The starting design was an antibody Fv directed at NapD, the bacterial chaperone of periplasmic nitrate reductase. All structures and binding effects described here were inferred by computation, not observed in experiments.

Target sequence: MIVSGVVIETLPGSADVVAARLRAVAQIAVEGSDGDCRLAAIWEGESGEALERFAEDLLAGDEQILGVFPVYVGEDEE

Starting design: VH: QVQLVESGPALVKPTQTLTLTCSFSGFSLSTSGVGVSWIRQPPGKALEWLALIFWRNIKLYSSSLKTRLTISKDTSKSQVVLTMTNMDPVDTATYYCARATIDLLERYSSLDLWGRGTLVTVSS VL: QPVLTQPPSASGTPGQRVTISCSGSSSNIGKFFVSWYQQVPGTAPKLLIYGNNKRPSGVPDRFSGSKSATSASLAISGLQSEDEADYYCAAADFKLFEFFVFGGGTKLTVL

Here is the predicted structure of the unmutated complex.
């Protein structure tokens, strides 16, 4: 299991709306927000390639998401 | 006053299990973005990251050592414990615990406070 | 070989400016912010730079960090005798799944 702390950049004013939509996504947990354009989140998955694909899918599926940027990465005990 | 102190020093034999305790004060592992990490340094060599435990009990391990390492915390005692199985003479090093600070919104992480280190010697 | 490559040694005279390089790849420095650690012989490392170029409280402003593409640099201006130490860069690595990989270290001698 790979764990990554990420920042998700959104369009200005869109952080809370994007956070609400991400609650339905099992692989990611929103941990905080600047209330405007940045979300702090924790992602879990199988590999770095899976995170890259997850980020690409988010960007393709949500025009208010501008980017997903890893801050840390590591391997969990599972 | 904010500080971390490693247990030890220790002398272990090959194949034995090492247990190190980091006792810390002046901060809490319940604080968001705060963790404790273990790092080692063989004599005369570079630093090597081993493991990290965060507030939410997230545990991360060096991929090359993952099968040998276990990290845990006791928040009520302000302690973090590292165990490392199947010790070998190449594991002889100074072991440090350090506070990790992560700010996801500002996109950085760092090891901003270090213990004094403890020598672990592995020899028969 | 360390994942992050630093020159094994550097030197300067008091008052000079010295730079220490840290060469990585797209999976580490190219993707993650860099931190630097100072280790005076016989002591524990100390955080010197985080977030590529930020100084924690108590670190003199003659220490500065920068990053370009897959490389990072630590600059020390106004070199002083107490700057004689080992210096390590660090970053996460996305392919190795390491929270931090450290450079091999640079021993700075003040002549």
């Amino acid at each position: 299991m790979i764990v990554s702390g990420v920042v998700i950049e959104t369009l200005p004013g869109s952080a809370d709306v994007v956070a609400a939509r991400l609650r339905a996504v099992a692989q990611i947990a929103v941990e905080g927000s600047d209330g405007d354009c940045r979300l702090a989140a924790i992602w879990e998955g199988e590999s770095g390639e899976a995170l890259e694909r997850f980020a690409e899918d988010l960007l393709a599926g949500d025009e208010q998401i501008l980017g997903v940027f890893p801050v840390y990465v590591g391997e969990d005990e599972e | 006053q904010v500080q971390l102190v490693e247990s030890g020093p220790a002398l272990v034999k090959p194949t034995q299990t090492l247990t190190l305790t980091c006792s810390f004060s002046g901060f809490s592992l319940s604080t968001s973005g705060v963790g404790v990490s273990w790092i080692r340094q063989p004599p005369g060599k570079a630093l090597e990251w081993l493991a990290l435990i965060f507030w939410r009990n997230i545990k991360l391990y060096s991929s090359s050592l993952k099968t040998r390492l276990t990290i845990s915390k006791d928040t009520s005692k302000s302690q973090v414990v590292l165990t490392m199985t199947n010790m070998d003479p190449v594991d002889t090093a100074t072991y440090y615990c350090a506070r990790a600070t992560i700010d996801l919104l500002e996109r950085y992480s760092s090891l901003d406070l270090w213990g004094r280190g403890t020598l672990v010697t592995v020899s028969s | 070989q360390p994942v992050l490559t630093q020159p094994p040694s550097a030197s300067g005279t008091p008052g000079q400016r010295v730079t220490i390089s840290c060469s990585g790849s797209s999976s580490n420095i190219g993707k993650f912010f860099v931190s630097w650690y100072q280790q005076v012989p016989g002591t524990a490392p100390k955080l010197l730079i985080y977030g590529n170029n930020k100084r924690p409280s108590g670190v003199p402003d003659r220490f500065s960090g920068s990053k370009s593409a897959t490389s990072a640099s630590l600059a020390i201006s106004g070199l002083q005798s107490e700057d004689e130490a080992d210096y390590y860069c660090a970053a996460a690595d996305f392919k190795l799944f390491e929270f931090f990989v450290f450079g091999g270290g640079t021993k700075l001698t003040v002549l």

Residues are numbered sequentially along each chain, not by an antibody scheme. The prefixes H: and L: mark the binder's heavy and light chains, and unprefixed residues belong to the target.

The Fv sat mainly on the target's β-strands. CDR-H3 laid H:Ile102, H:Leu104, H:Leu105 and H:Arg107 over a largely nonpolar surface that included Val7, Ala40, Val71 and Tyr72, while H:Glu106 formed a salt bridge with Arg38. CDR-H2 and the adjoining framework covered Val3, Tyr72 and Gly74 and paired basic side chains with Glu31, Glu75 and Glu77. From the light chain, L:Phe32 lay along Pro70 to Val73, and L:Phe94 reached a helix. Backbone hydrogen bonds joined H:Tyr61 to Glu75 and L:Phe99 to Val73.

Each step made one mutation in the parent sequence, meaning the best design up to that point, and was judged against it.

## Step 1: H:F54W

H:Phe54 in CDR-H2 packed against Tyr72, and H:F54W enlarged its aromatic ring. The mutant underperformed in silico and was dropped. Tryptophan still lay against Tyr72, and H:Ile102 gained contact with Val71, so the contacts did not explain the setback. The extra bulk may have been awkward to accommodate.

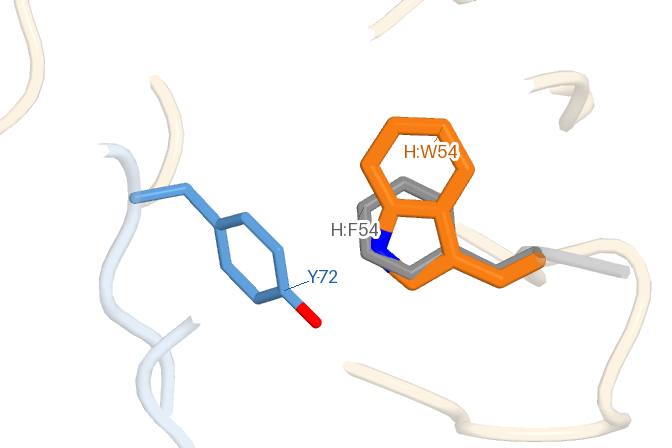
Close-up of H:F54W beside Tyr72, with the old side chain gray, the new one orange and target residues blue. The close-ups each come from a single predicted structure, whose polar contacts are dashed; the text follows the consensus of the predictions, so the two can differ.

## Step 2: H:F54N

H:F54N exchanged the same phenylalanine, and its ring contact with Tyr72, for a small polar amide. This was predicted to stabilize the complex, and the mutant became the parent sequence. Asparagine only grazed Tyr72, but nearby H:Ile58 now packed against Ile42. Together with step 1, this suggested that an aromatic ring was unnecessary here and that removing it let CDR-H2 settle more comfortably.

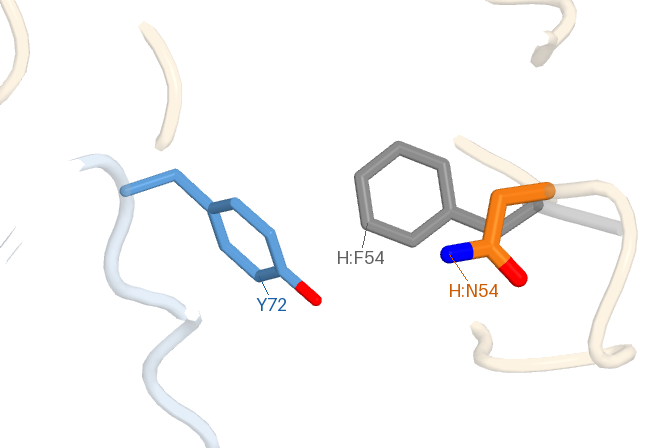
Close-up of H:F54N with Tyr72.

## Step 3: H:S109P

H:Ser109 in CDR-H3 made only glancing contact with Val71. With H:S109P, the design underperformed by a wide margin in silico, so serine stayed. Proline did pack against Val71, but H:Ile102 lost Tyr72, and H:Leu105 lost Asp34 and Leu39. Proline restricts the backbone, and it probably bent the loop away from its other contacts.

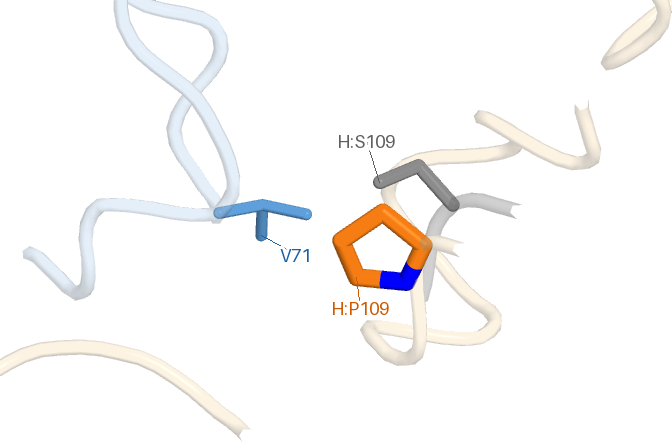
Close-up of H:S109P with Val71.

## Step 4: H:L105V

H:L105V shortened a CDR-H3 leucine that packed against Asp34, Arg38, Leu39 and Ala40 and made a backbone hydrogen bond to Arg38. The mutation was predicted to destabilize the complex severely and was rejected. Valine merely brushed Val7, and the pose shifted. The H:Glu106 salt bridge to Arg38 disappeared, as did the packing of H:Arg56 on Glu31 and L:Phe94 on Leu51. Leucine's reach seemed to help hold the whole Fv in position.

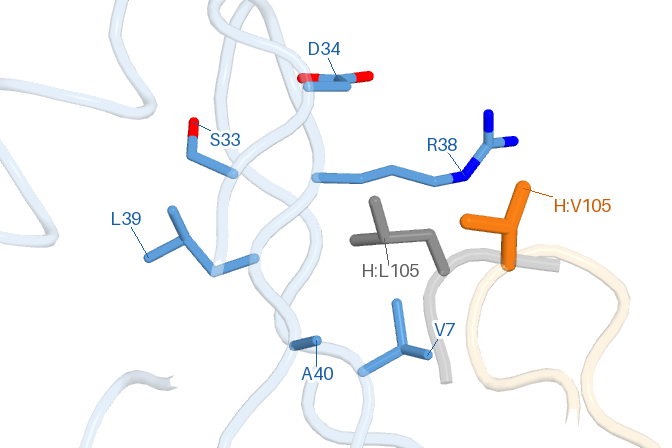
Close-up of H:L105V with Val7, Ser33, Asp34, Arg38, Leu39 and Ala40.

## Step 5: H:L60Y

H:Leu60 in CDR-H2 rested on Val3, Tyr72 and Gly74, and H:L60Y put a larger aromatic side chain there. It underperformed badly in silico, leaving the parent sequence unchanged. No reliable pose emerged, so its contacts could not be read. One possibility was that the rigid ring did not fit so close to the target's strands.

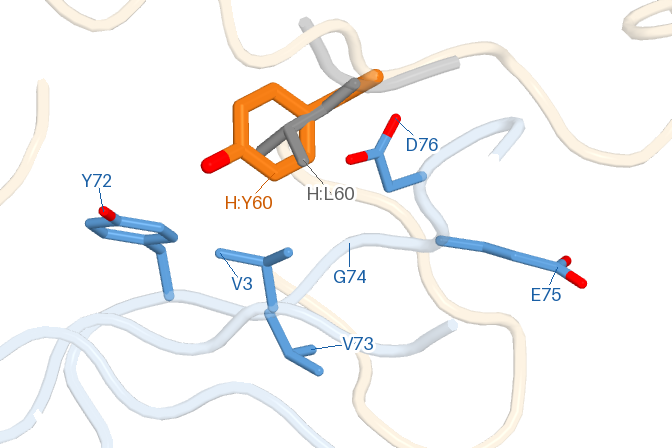
Close-up of H:L60Y with Val3 and the stretch from Tyr72 to Asp76.

## Step 6: H:L105I

H:L105I replaced the leucine lying on Asp34 and Arg38 to Ala40 with its isomer. The mutation was predicted to destabilize the complex, though less than valine had, and was not kept. Isoleucine retained packing on Arg38, Leu39 and Ala40 and touched Ser33, but lacked the Asp34 contact and the backbone hydrogen bond. H:Tyr61 gained a hydrogen bond to Glu77, while H:Arg107 lost a salt bridge that the parent made with Glu9. Both valine and isoleucine branch next to the backbone, which may have suited this site poorly.

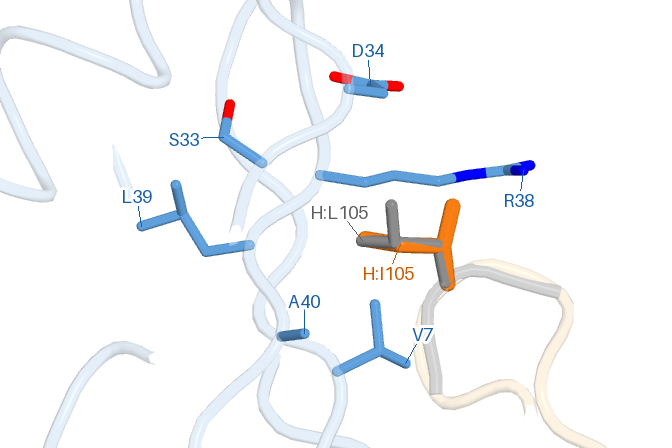
Close-up of H:L105I with Val7, Ser33, Asp34, Arg38, Leu39 and Ala40.

## Step 7: H:L104P

The neighboring H:Leu104 spanned Gly5, Ala40, Val71 and Tyr72. H:L104P was predicted to be strongly destabilizing and was discarded. Of those partners, proline kept only Ala40. H:Leu105 also lost Asp34, H:Arg107 its salt bridge to Glu9, and L:Phe94 its contact with Leu51. Glycine and alanine leave room on a sheet for a binder's side chain, and proline probably failed to fill it while also distorting the loop.

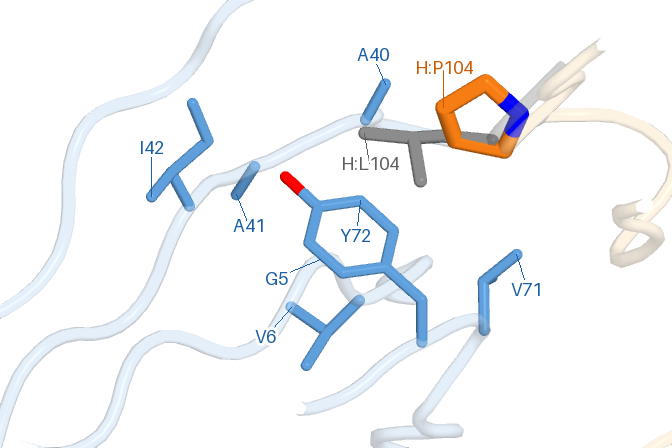
Close-up of H:L104P with Gly5, Val6, Ala40, Ala41, Ile42, Val71 and Tyr72.

## Step 8: H:L60V

H:L60V tried a shorter side chain in place of the leucine bridging Val3, Tyr72 and Gly74. In silico it greatly underperformed the parent sequence, which was retained. Valine reached only Gly74. The H:Arg107 salt bridge to Glu9 was lost, along with a contact the parent made between L:Phe97 and Gly74. With valine apparently too short and tyrosine perhaps too bulky, the site looked closely matched to leucine.

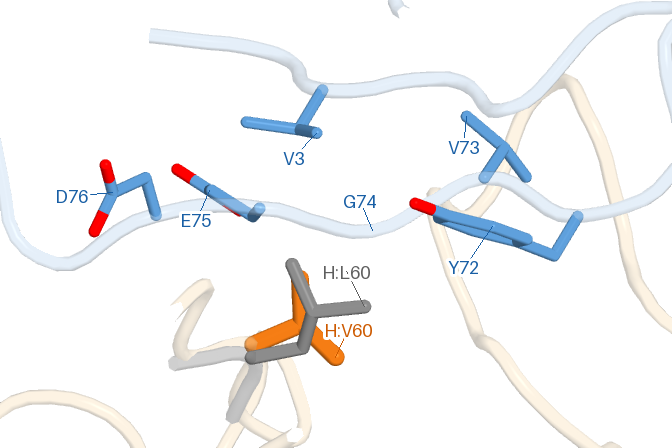
Close-up of H:L60V with Val3 and the stretch from Tyr72 to Asp76.

## Step 9: H:L104A

H:L104A trimmed the leucine over Gly5, Ala40, Val71 and Tyr72 to a methyl group. A large destabilization of the complex was predicted, and leucine stayed. Like proline, alanine touched only Ala40, but this time no losses appeared elsewhere. That pointed to the leucine's own nonpolar packing as important, apart from any effect on loop shape.

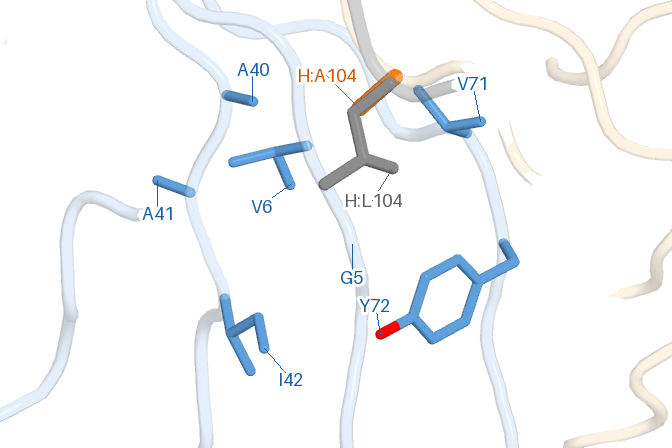
Close-up of H:L104A with Gly5, Val6, Ala40, Ala41, Ile42, Val71 and Tyr72.

## Step 10: L:F94Y

L:Phe94 in CDR-L3 lay against the helix at Gly48, Leu51 and Glu52, and L:F94Y added a hydroxyl to its ring. The mutant performed about level with the parent sequence in silico and was not adopted. Tyrosine hydrogen-bonded to Glu52 but gave up the packing. The polar gain and nonpolar loss may have roughly cancelled.

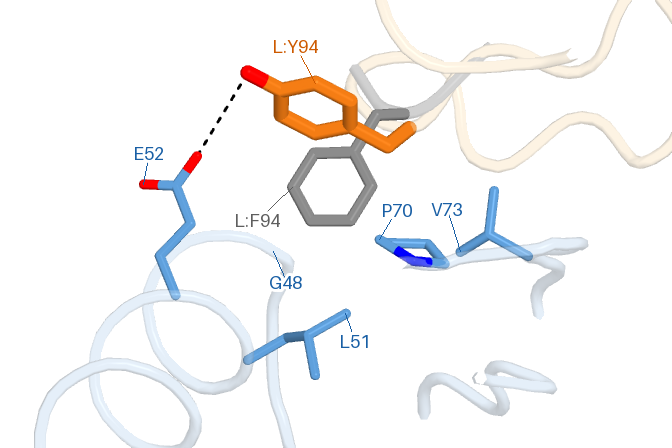
Close-up of L:F94Y with Gly48, Leu51, Glu52, Pro70 and Val73.

## Step 11: L:D93W

L:D93W placed a large aromatic residue where a CDR-L3 aspartate had just skimmed Val73. The design underperformed heavily in silico and was set aside. The Fv took a different pose, in which tryptophan had no consistent contact with the target. Aspartate may have supported the loop's shape, or tryptophan may have been too large for the original arrangement.

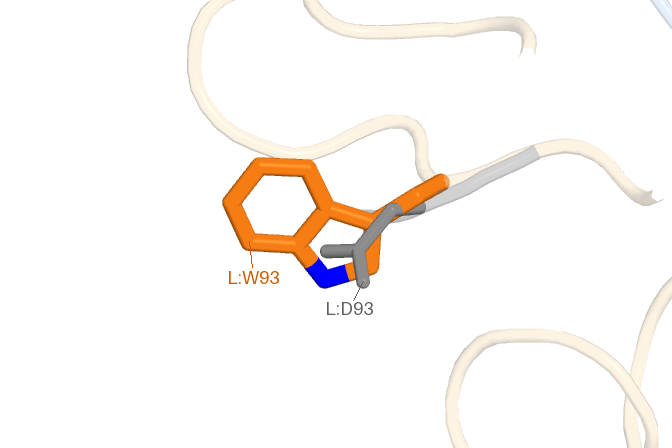
Close-up of L:D93W, with the parent binder overlaid on the mutant's pose and no target residues drawn.

## Step 12: H:N54Q

H:Asn54, introduced in step 2, was at the limit of contact with Tyr72. H:N54Q lengthened it by one methylene group. The mutant outperformed the parent sequence in silico and took its place. Glutamine both packed against Tyr72 and hydrogen-bonded to it. The longer, flexible side chain probably brought the amide within reach without the bulk of phenylalanine or tryptophan.

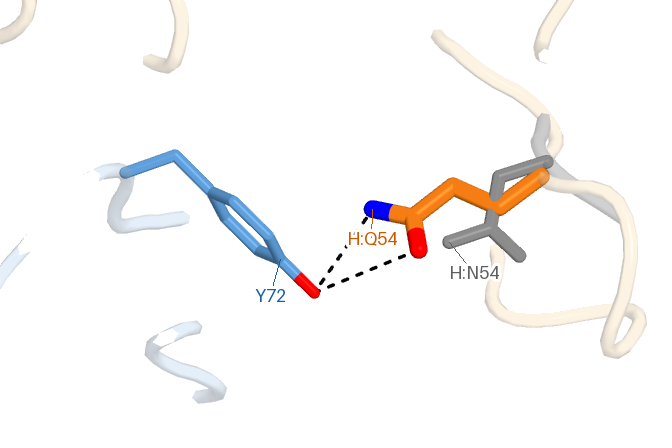
Close-up of H:N54Q with Tyr72.

## Step 13: H:L104Y

H:L104Y set an aromatic ring in the space that leucine occupied among Gly5, Ala40, Val71 and Tyr72. It was predicted to destabilize the complex substantially and was not carried forward. Tyrosine picked up Val6 and Val7 but let go of Tyr72. Next to it, H:Leu105 lost Leu39 and Ala40, and H:Glu106 lost its salt bridge to Arg38. The ring likely displaced its neighbors, so this site appeared to penalize excess size as well as too little.

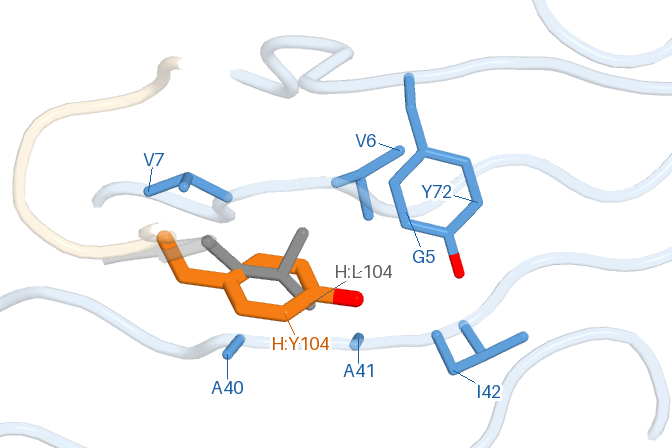
Close-up of H:L104Y with Gly5, Val6, Val7, Ala40, Ala41, Ile42 and Tyr72.

## Step 14: H:I102P

H:Ile102 in CDR-H3 packed against Tyr72. Its proline variant, H:I102P, underperformed sharply in silico and was rejected. Proline kept the Tyr72 contact, and H:Trp55 gained one with Glu31, so the contacts offered no clear explanation. Backbone strain was a plausible cause, in line with the other prolines tried in this loop.

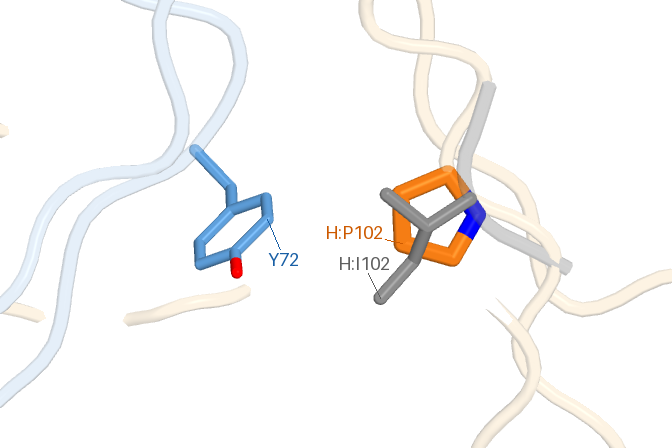
Close-up of H:I102P with Tyr72.

## Step 15: H:I58W

H:I58W enlarged the CDR-H2 isoleucine that had come to rest on Ile42 in step 2. The complex was predicted to be much less stable, and isoleucine was retained. Tryptophan touched Val3 as well as Ile42, so lost contacts did not account for the result. The rigid indole may have crowded the loop or the sheet beneath it.

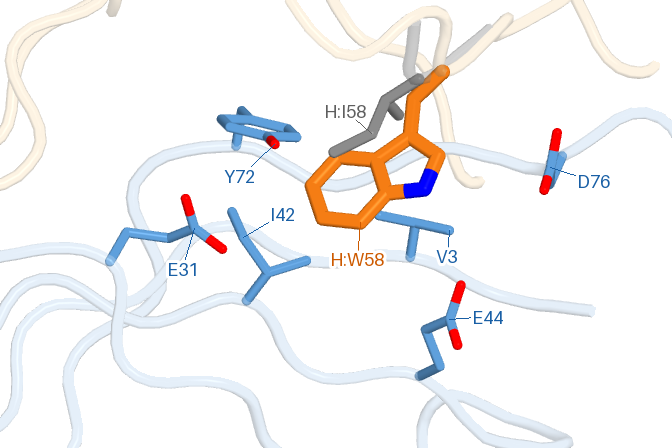
Close-up of H:I58W with Val3, Glu31, Ile42, Glu44, Tyr72 and Asp76.

## Step 16: H:K59N

H:Lys59 in CDR-H2 had formed a salt bridge with Glu77 in the starting design, but by now it only skirted Glu75, Asp76 and Glu77. H:K59N removed its charge. The mutant markedly underperformed in silico, and lysine stayed. Asparagine made the same faint contacts, while H:Gln54 stopped packing on Tyr72 and H:Ile58 on Ile42. Lysine may have attracted this acidic stretch even without a close ion pair, or helped position the loop.

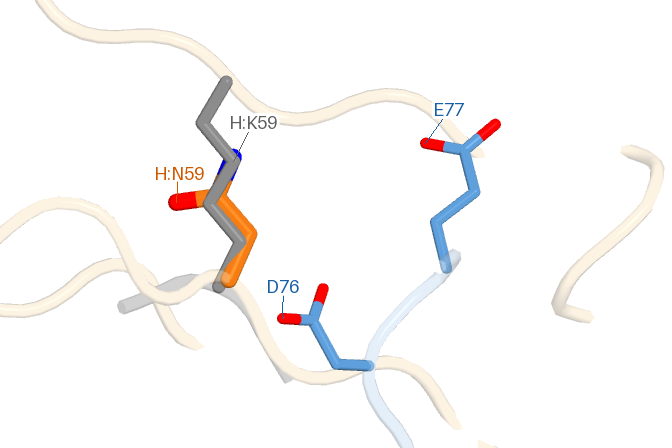
Close-up of H:K59N with Asp76 and Glu77.

## Step 17: L:F97K

L:Phe97 in CDR-L3 packed against Ile2 and Gly74, and L:F97K swapped its ring for a flexible, positively charged chain. The mutation was predicted to stabilize the complex and was kept. Lysine held on to Ile2 and touched Glu75 in place of Gly74, although H:Gln54 lost its packing on Tyr72. Its hydrocarbon stem could cover the nonpolar residue while its charge probably complemented the acidic C-terminus, even though it formed no salt bridge.

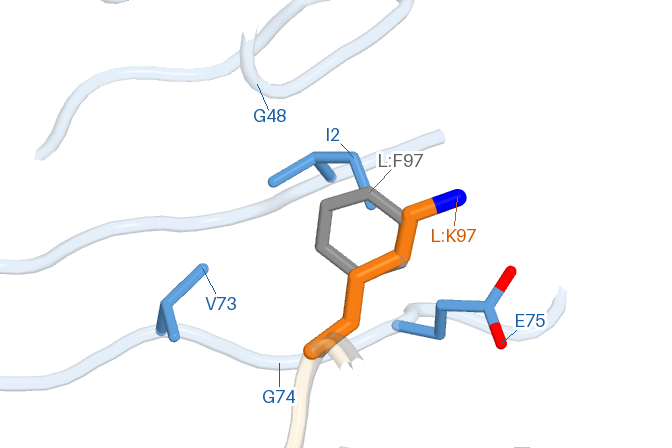
Close-up of L:F97K with Ile2, Gly48, Val73, Gly74 and Glu75.

## The final design

The best design carried H:F54Q+L:F97K, with the glutamine reached by way of asparagine. It far outperformed the starting design in silico, and its interface was predicted with confidence.

Final sequence: VH: QVQLVESGPALVKPTQTLTLTCSFSGFSLSTSGVGVSWIRQPPGKALEWLALIQWRNIKLYSSSLKTRLTISKDTSKSQVVLTMTNMDPVDTATYYCARATIDLLERYSSLDLWGRGTLVTVSS VL: QPVLTQPPSASGTPGQRVTISCSGSSSNIGKFFVSWYQQVPGTAPKLLIYGNNKRPSGVPDRFSGSKSATSASLAISGLQSEDEADYYCAAADFKLKEFFVFGGGTKLTVL

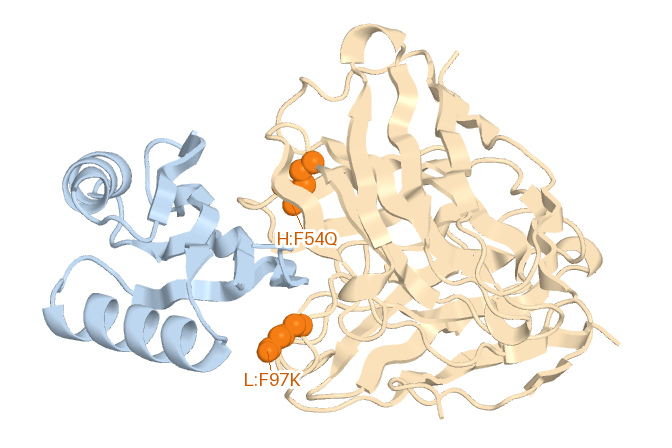
The whole final complex, with the target pale blue, the binder pale orange and the side chains that differ from the start shown as orange spheres.

## What the predictions favored on NapD

The predictions favored a nonpolar core of closely fitted, medium-sized side chains. Leucine was preferred to every alternative tried at three positions: H:60 over Val3, Tyr72 and Gly74; H:104 over Gly5, Ala40, Val71 and Tyr72; and H:105 beside Asp34 and Arg38 to Ala40. Isoleucines at H:58 and H:102 supported this core, ending on Val3 and Tyr72 respectively.

Around the core, the models favored polar and basic groups. An amide long enough to hydrogen-bond to Tyr72 did best at H:54, and lysine was preferred at H:59 and L:97, near the acidic run from Glu75 to Glu77. Against the helix, phenylalanine and tyrosine served about equally at L:94.

Other contacts were present in both the starting and final models but were never tested by mutation. These included the salt bridges from H:Arg56 to Glu31, H:Lys66 to Glu75 and H:Glu106 to Arg38, the packing of H:Arg107 and L:Phe32, and the backbone hydrogen bonds from H:Tyr61 to Glu75 and L:Phe99 to Val73.

The predictions disfavored shortening the core leucines, β-branching at H:105, proline at H:102, H:104 or H:109, and large aromatic replacements at H:54, H:58, H:60, H:104 or L:93. Extra contacts alone were a poor guide, since several mutations gained a partner and still underperformed.